# Side-chain changes at the interface between a nanobody and a KH domain-containing protein

The target was a KH domain-containing protein from an unclassified member of the Verrucomicrobiota, possibly represented here by a single domain. The binder was a nanobody of 119 residues.

Target sequence: MDTPTPTPVDPREVLQKMLDTLGIQTKVEPYTMDGAPLLHIATADPGRLIGRGGQTLNSLQFLLNRIVQRHNPDAPRIIVDCERYRERQRDDLIKEALQAAEKVRRWGEPVEIGPYSAFDRRTIHRHMERDPELEVVSEEGDEAGSKKMIVRLREKPPA

Starting nanobody sequence: QVQLVESGGGLVQAGGTLKLSCAASGSFFFVYEMAWYRQAPGKQRELVASIDYDGSTNYADSVKGRFTISKDNAENTLYLRMNSLKPEDTAVYYCKATQKSYSSPTTYWGQGTQVTVSS

Backbone model:
């Protein structure tokens, strides 16, 4: 006996309901960033939604994606942002990875960076995935947790 | 990236009704402002109606009260219901999708569907 397919949901409406439930006055507007869907939260108190080191924003994003993917199983991962925090963080992360990459190219020794959230690690992986000389790997552990990454010379070419 | 395919055009007598559809491929339908444009021979392409991500609509004065734009996010489909058609509505109708981006907006167009309204 097959379980009925859940009714598809509008991710913007889901996020808005989550924020309304928390009693936070917001406006949620869709964007894209680097080809990925993004929902931007406009609010009078952005620091409250971003939280220490982006932790609150990361938690909102995680929960939204779990709800959306439950109803829309093939949905892409959706970025949740406030005050363009994700763009600034992305730029800083890539700069840090490139600096580590330069050290690896120059000296040959692996370089440790992080620790980073799962979202931030995916950003670095995506940026580095086609590099012919270098690879980046996350330390072992729960994929959802904050983890360090190692930048190092490849033993095999990228796929 | 999204592909837009219009359908529902055809020949209709003045006073008639047509319903245009625009099927969107891709997984991001909820991020788009969607619109219908039309272009008559020898004229510039003009806005007919638009609908934003939150359902807010806008209409050209020439079609207000006669045309209704709508969308179905579950089916990734944009619609234009055209009532009380006039010969002046004869044109190729195009579907447009616009998404905001932190860099610059991206716009996609369909290939169009012909609507011909006879006297």
């Amino acid at each position: 006996m097959d379980t009925p397919t859940p009714t598809p949901v509008d991710p913007r409406e889901v996020l808005q309901k989550m924020l309304d439930t928390l009693g936070i006055q917001t406006k949620v507007e869709p964007y894209t960033m680097d080809g990925a869907p993004l929902l931007h939260i406009a609010t009078a108190d952005p620091g409250r939604l971003i939280g220490r080191g982006g932790q609150t924003l990361n938690s909102l994003q995680f929960l939204l994606n779990r709800i959306v993917q439950r109803h829309n199983p093939d949905a892409p991962r959706i970025i949740v942002d406030c005050e363009r925090y994700r763009e600034r963080q992305r730029d800083d992360l890539i700069k840090e990875a490139l600096q580590a990459a330069e050290k690896v190219r120059r000296w040959g020794e692996p370089v440790e960076i992080g620790p980073y959230s799962a979202f931030d690690r995916r950003t670095i992986h995506r940026h580095m995935e086609r590099d012919p000389e270098l690879e980046v790997v996350s330390e072992e552990g729960d994929e959802a947790g904050s983890k360090k990454m190692i930048v190092r010379l490849r033993e095999k070419p990228p796929a | 990236q999204v592909q837009l395919v219009e359908s529902g055009g055809g020949l209709v007598q003045a006073g008639g009704t047509l319903k245009l559809s625009c099927a969107a491929s891709g997984s991001f339908f909820f991020v788009y402002e969607m619109a219908w444009y039309r272009q008559a021979p020898g004229k510039q392409r003009e806005l007919v109606a638009s609908i934003d991500y939150d359902g807010s609509t806008n209409y050209a004065d020439s079609v207000k009260g006669r045309f209704t734009i709508s969308k179905d996010n579950a089916e990734n489909t944009l619609y234009l219901r055209m009532n009380s058609l006039k010969p002046e509505d004869t044109a190729v109708y195009y579907c447009k999708a616009t998404q905001k981006s932190y860099s610059s907006p991206t716009t996609y167009w369909g290939q169009g569907t012909q609507v011909t309204v006879s006297s």

Residues were numbered sequentially along each chain, without an antibody scheme. The site lay mainly on target strands, which contributed Lys27 through Met33, Pro37 through His40, and Asp81. Helices added Pro11, Arg12 and Glu87, and loops added Pro8, Asp10, Gly35, Pro76, Ile78 and Arg84. All structures and all effects on binding were computational predictions rather than measurements.

In the starting model, the nanobody's CDR1 rested on a largely nonpolar, proline-rich surface, while its CDR3 ran beside target Tyr31 and Thr32. Binder Lys100 formed a salt bridge with target Glu29, and framework Asn73 hydrogen-bonded to target Asp10. Each variant was made from, and compared with, the best design so far, termed the template.

## The CDR3 tyrosine and the edge of CDR1

Phe30 to Ile with Tyr102 to Asn was computed against the starting template and was negative for predicted binding. Binder Phe30 had lain against target Pro11, Leu39 and Ile78. Binder Tyr102 had sat among target Tyr31, Met33, Leu38, Arg84 and Glu87, hydrogen-bonding to Asp81 and, through backbone atoms, to Thr32 and Arg84. The variant could not be placed reliably, and because both mutations removed a ring, neither could be blamed alone.

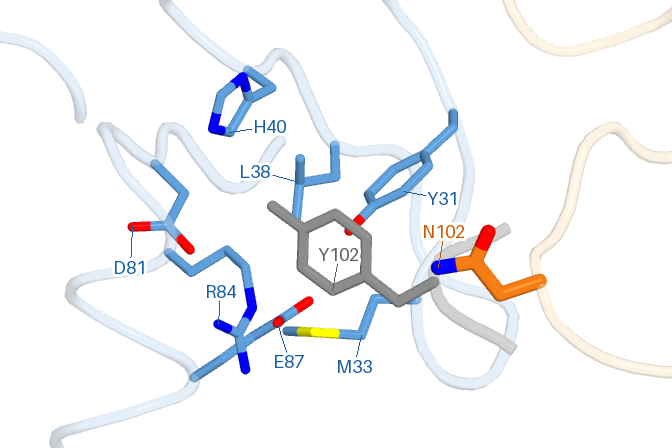
Binder Tyr102 to Asn, with the old side chain in gray, the new one in orange, and target residues including Tyr31, Met33, Asp81 and Arg84 in blue. Throughout, dashed lines are the polar contacts of just the one model drawn; a bond that most other predictions lack is treated as absent in the text.

The Asp54 to Tyr and Tyr102 to Ser mutations were predicted to compromise affinity severely. Binder Asp54, in CDR2, had only grazed target Arg12, whereas Tyr102 had been extensively engaged. No dependable model of the complex emerged, although serine was presumably too short to fill the tyrosine's place.

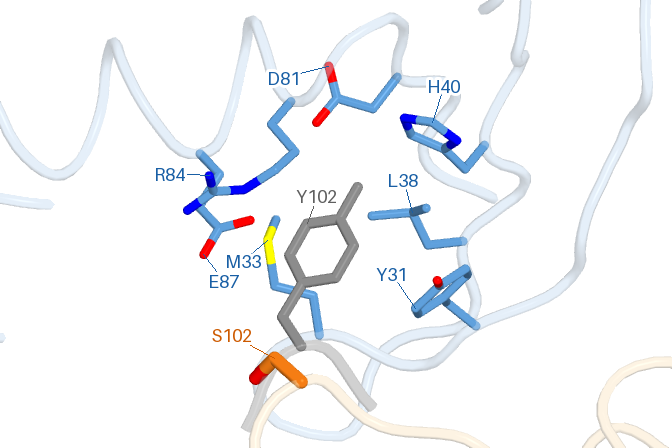
Binder Tyr102 to Ser, shown with target Tyr31, Leu38, Asp81 and Arg84.

The Phe28 to Leu variant was compared with the template, and its predicted binding was better. In CDR1, the phenylalanine had touched target Pro37 and Pro76. Leucine kept only Pro37, while binder Val31 gained a contact with target Tyr31. The smaller hydrophobic side chain may have let the loop settle more favorably against the strand. This variant became the template.

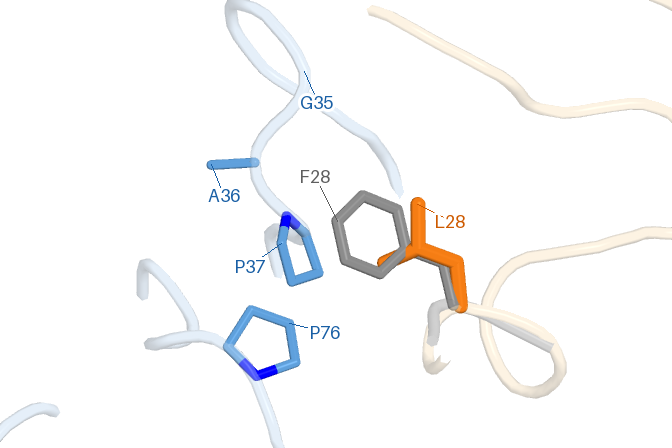
Binder Phe28 to Leu, shown with target Gly35, Ala36, Pro37 and Pro76.

For Leu28 to Thr with Tyr102 to Pro, the computation gave far weaker binding. The variant had no trustworthy bound position, so its contacts could not be read. Threonine offered less nonpolar surface for target Pro37, while proline removed the aromatic ring, the hydroxyl and the backbone amide hydrogen of binder Tyr102. Any of these changes could have contributed.

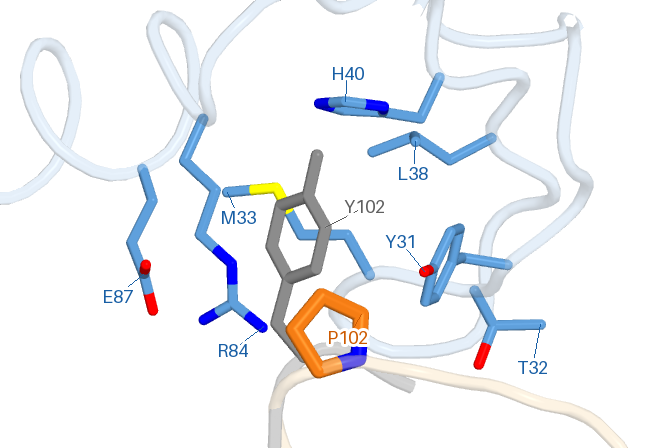
Binder Tyr102 to Pro, with the variant superimposed on the earlier design's pose beside target Tyr31, Thr32, Met33 and Arg84.

## CDR3 and CDR2 along the target strand

The binder was altered by Gln99 to Arg and Ser101 to Asn, and its modelled grip was greatly loosened. In CDR3, Gln99 had rested against target Thr32 and hydrogen-bonded to it, while Ser101 had only brushed target Tyr31 and Thr32. The resulting complex was too uncertain to interpret. Larger side chains on both sides of binder Lys100 may have disturbed its backbone pairing with target Thr32.

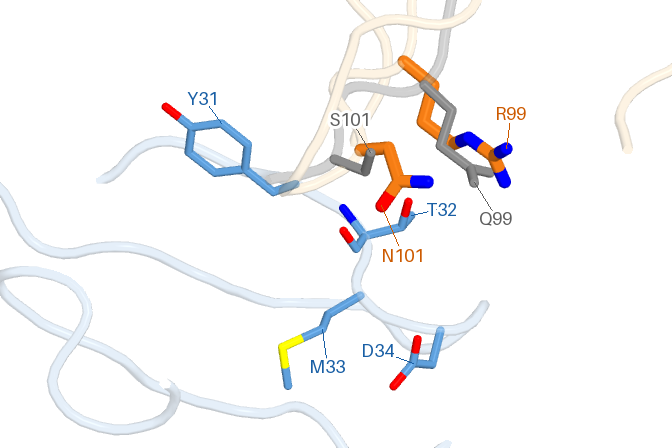
Binder Gln99 to Arg and Ser101 to Asn, shown with target Tyr31, Thr32, Met33 and Asp34.

Swapped into the template, Leu28 to Val and Tyr53 to Ile impaired predicted binding. In CDR2, Tyr53 had spanned target Arg12, Glu29 and Pro30. Isoleucine kept Pro30 and made a backbone hydrogen bond with Arg12, but no longer reached Glu29. Binder Val28 touched target Pro37 and Pro76, binder Val31 gained target Thr32 and Pro37, and binder Asp54 formed a salt bridge with target Arg12.

Meanwhile, binder Ser27 left target Pro76, and binder Gln99 lost its hydrogen bond to target Thr32. The new contacts apparently did not compensate for these losses and for the tyrosine's broad face, although the effects of the two mutations were not separated.

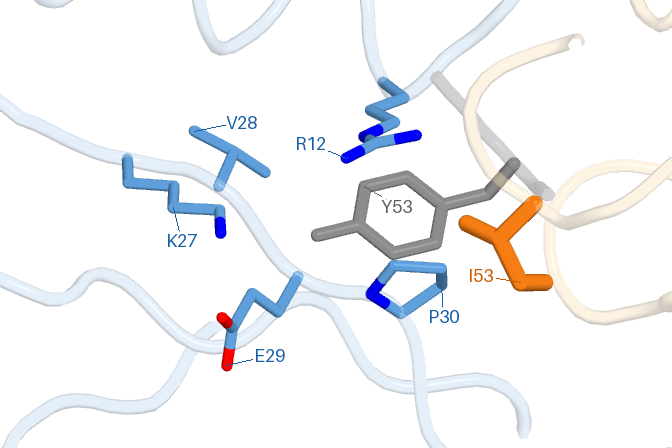
Binder Tyr53 to Ile, shown with target Arg12, Glu29 and Pro30.

## The surfaces around target Leu38 and Leu39

Tyr102 to Ser, computed alone against the template, was strongly negative for predicted binding. Serine made no stable contact with the target, giving up both the ring's packing and the hydrogen bond to target Asp81. Binder Phe30 also lost target Ile78. This variant isolated position 102 and suggested that the same mutation could explain the earlier result with Asp54 to Tyr.

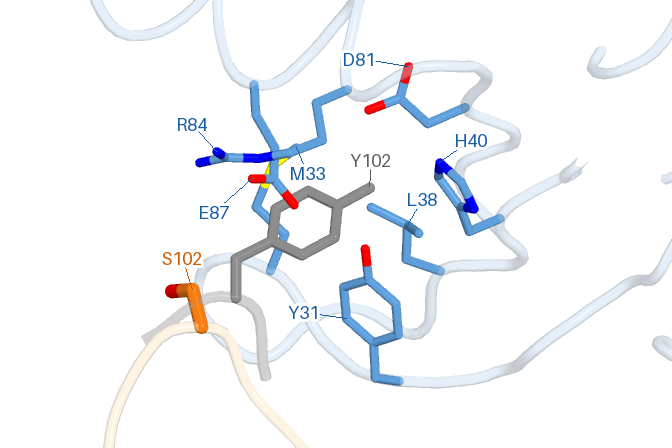
Binder Tyr102 to Ser, shown with target Tyr31, Met33, Leu38 and Asp81.

Together, the Phe30 to Ile, Asp54 to Glu and Tyr102 to Arg mutations sharply compromised computed affinity. No reliable arrangement of the two proteins was found. Arginine might in principle have paired with target Asp81 or Glu87, but its flexible, charged side chain was probably a poor substitute for a ring beside target Met33 and Leu38. The share of the other mutations was unknown.

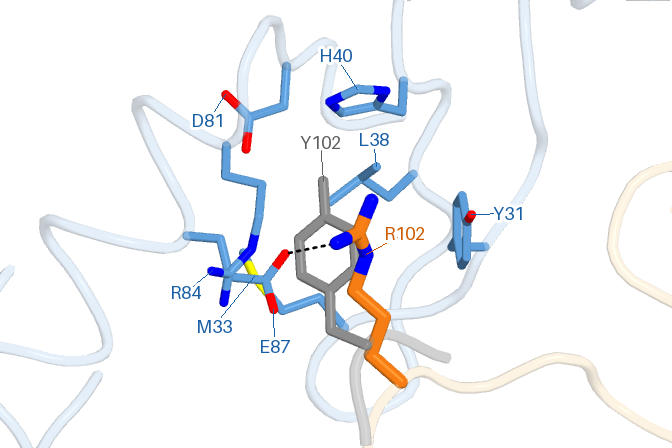
Binder Tyr102 to Arg, shown with target Met33, Asp81, Arg84 and Glu87.

A variant carrying Phe30 to Met, Tyr53 to His and Tyr102 to Asp was set against the template, and its predicted binding was far worse. It replaced a packed aromatic residue in each CDR and could not be positioned with confidence. Aspartate may also have been repelled by target Asp81 and Glu87.

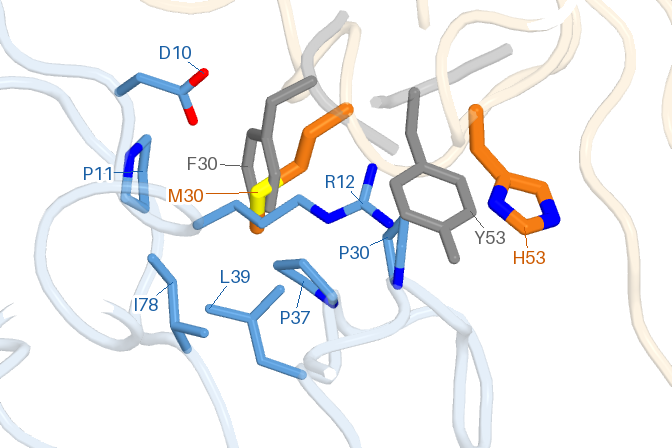
Binder Phe30 to Met and Tyr53 to His, shown with target Pro11, Arg12, Pro30 and Leu39.

## The proline-rich surface and the CDR3 loop

For Phe30 to Leu with Ser101 to Thr, the computation gave tighter binding. Binder Phe30 had contacted target Pro11, Pro37, Leu39 and Ile78, of which leucine retained only Pro37. The rest of CDR1 shifted: binder Phe29 gained target Asp10 and Pro11, and binder Tyr32 gained target Pro30, while binder Ser27, Leu28 and Val31 lost their contacts with target prolines. Thr101, like the serine, only skimmed the target. The contacts did not clearly explain the gain, and both mutations passed into the template.

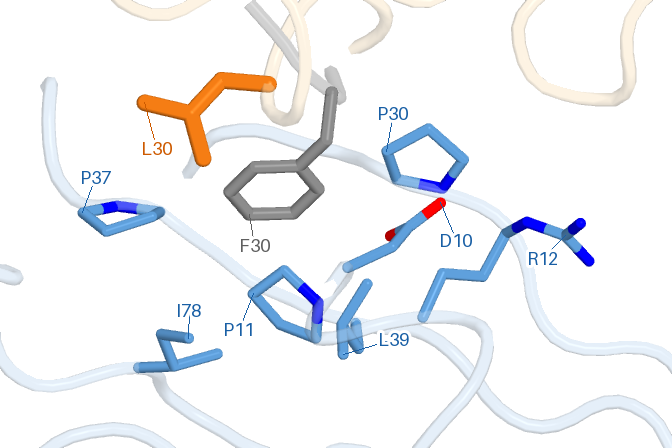
Binder Phe30 to Leu, shown with target Pro11, Pro37, Leu39 and Ile78.

The binder was then altered by Leu30 to Phe and Thr107 to Asp, and its predicted grip was tightened. The restored ring touched target Pro11 and Pro37, and the neighboring CDR1 contacts reverted to their earlier pattern. Binder position 107, in CDR3, had no lasting target contact before or after. This variant became the template. It differed from the earlier Leu28 template only by Thr101 and Asp107, suggesting that one or both helped indirectly.

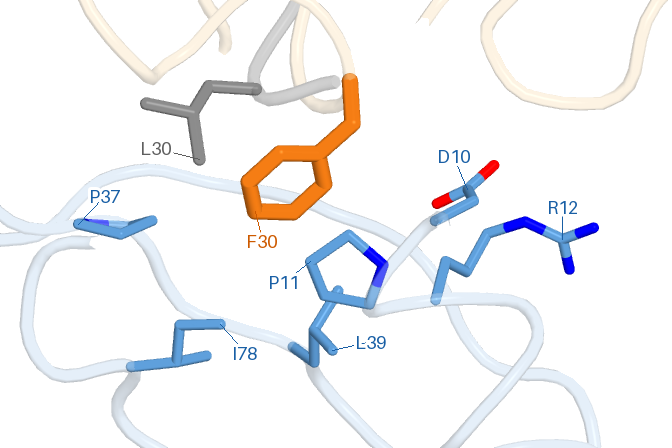
Binder Leu30 to Phe, shown with target Pro11, Pro37, Leu39 and Ile78.

Introduced into the template, Tyr102 to Trp greatly impaired predicted binding. Tryptophan still lay against target Tyr31, His40 and Arg84, but lost Met33, Leu38, Glu87 and the hydrogen bond to Asp81. Aromatic character alone therefore seemed insufficient, and the pocket probably favored the size and terminal hydroxyl of tyrosine.

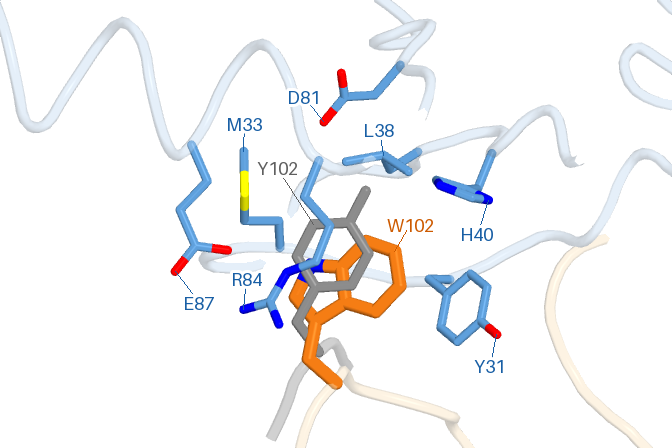
Binder Tyr102 to Trp, shown with target Tyr31, His40, Asp81 and Arg84.

The combination of Phe30 to Trp, Asp52 to Asn and Pro105 to Arg was computed against the template and was positive for predicted binding. Binder Trp30 kept target Pro11 and Pro37 and extended to Leu39 and Ile78, plausibly covering the nonpolar patch more fully. Binder positions 52, in CDR2, and 105, in CDR3, made no persistent target contact in either form, but indirect effects of charge or loop shape could not be excluded. Binder Glu33 came near target Glu29, a potentially repulsive pairing. All three mutations were carried forward.

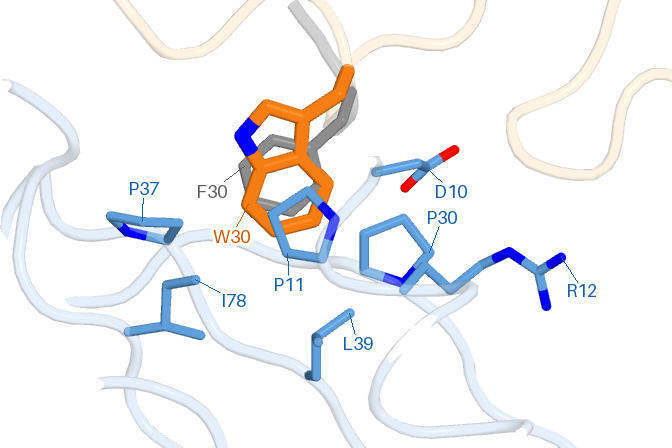
Binder Phe30 to Trp, shown with target Pro11, Pro37, Leu39 and Ile78.

The Thr101 to Ile mutation compromised predicted affinity. Both side chains made only glancing contact with target Tyr31 and Thr32, so local packing did not explain the result. Elsewhere, binder Asn73 lost its hydrogen bond to target Asp10, and binder Glu33 moved away from target Glu29. The bulkier, nonpolar residue may have shifted how the whole nanobody sat.

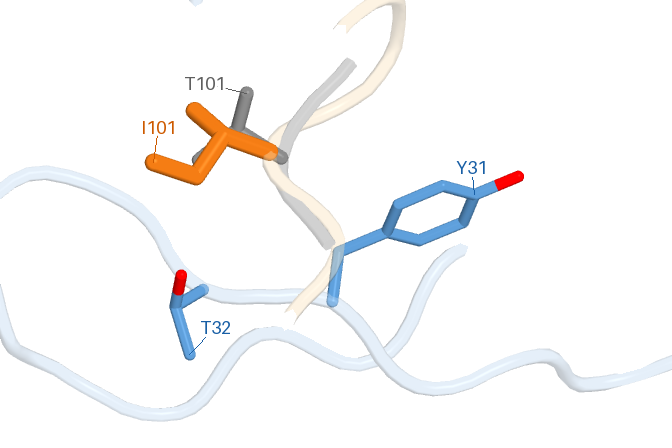
Binder Thr101 to Ile, shown with target Tyr31 and Thr32.

The variant with Trp30 to Tyr, Thr101 to His and Tyr102 to Gly was assessed against the template, and its modelled binding was far worse. Binder Tyr30 retained only target Pro11, His101 scarcely reached target Thr32, and Gly102 merely grazed target Tyr31 and Thr32. Binder Ser27 also lost target Pro76. The emptied tyrosine pocket was a likely cause, perhaps compounded by the thinner CDR1 contact.

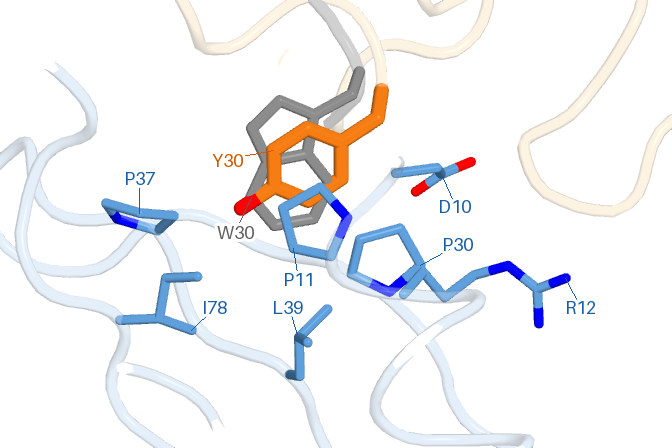
Binder Trp30 to Tyr, shown with target Pro11, Pro37, Leu39 and Ile78.

## The interface as a whole

The best design carried Phe28 to Leu, Phe30 to Trp, Asp52 to Asn, Ser101 to Thr, Pro105 to Arg and Thr107 to Asp. Its predicted binding was far better than that of the starting nanobody, and its interface was modelled with confidence.

Final sequence: QVQLVESGGGLVQAGGTLKLSCAASGSLFWVYEMAWYRQAPGKQRELVASINYDGSTNYADSVKGRFTISKDNAENTLYLRMNSLKPEDTAVYYCKATQKTYSSRTDYWGQGTQVTVSS

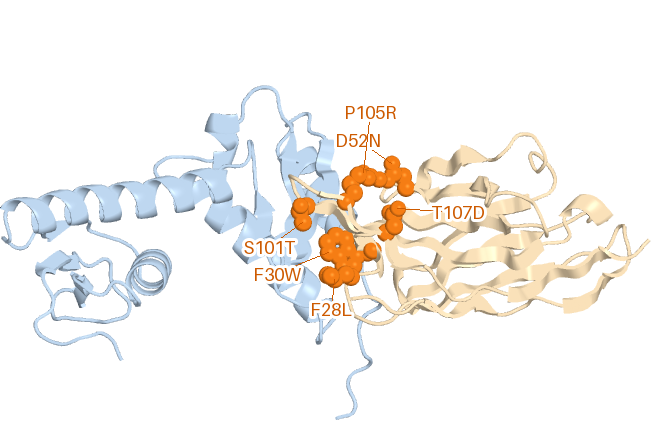
The final complex, with the target in pale blue, the binder in pale orange and the side chains that differ from the start as orange spheres.

The predictions most clearly favored tyrosine at binder position 102, set among target Tyr31, Met33, Leu38, His40 and Arg84 and hydrogen-bonded to Asp81. Every variant that replaced it fared worse, and serine and tryptophan each caused a large predicted loss alone. In CDR1 they favored hydrophobic side chains: leucine rather than phenylalanine at position 28, and a large nonpolar residue at position 30. Tryptophan held that position in the best design, although leucine and phenylalanine also appeared in improved variants, and none was tested alone.

The favored designs also kept binder Tyr53 across target Arg12, Glu29 and Pro30, binder Gln99 hydrogen-bonded to target Thr32, and a small polar residue at position 101. Binder Lys100 and Asn73 supplied polar contacts but were never varied, and the substitutions at positions 52, 105 and 107 had no established individual role. Besides replacing Tyr102, the changes that the predictions argued against were isoleucine at position 101, Arg99 combined with Asn101, and Val28 combined with Ile53.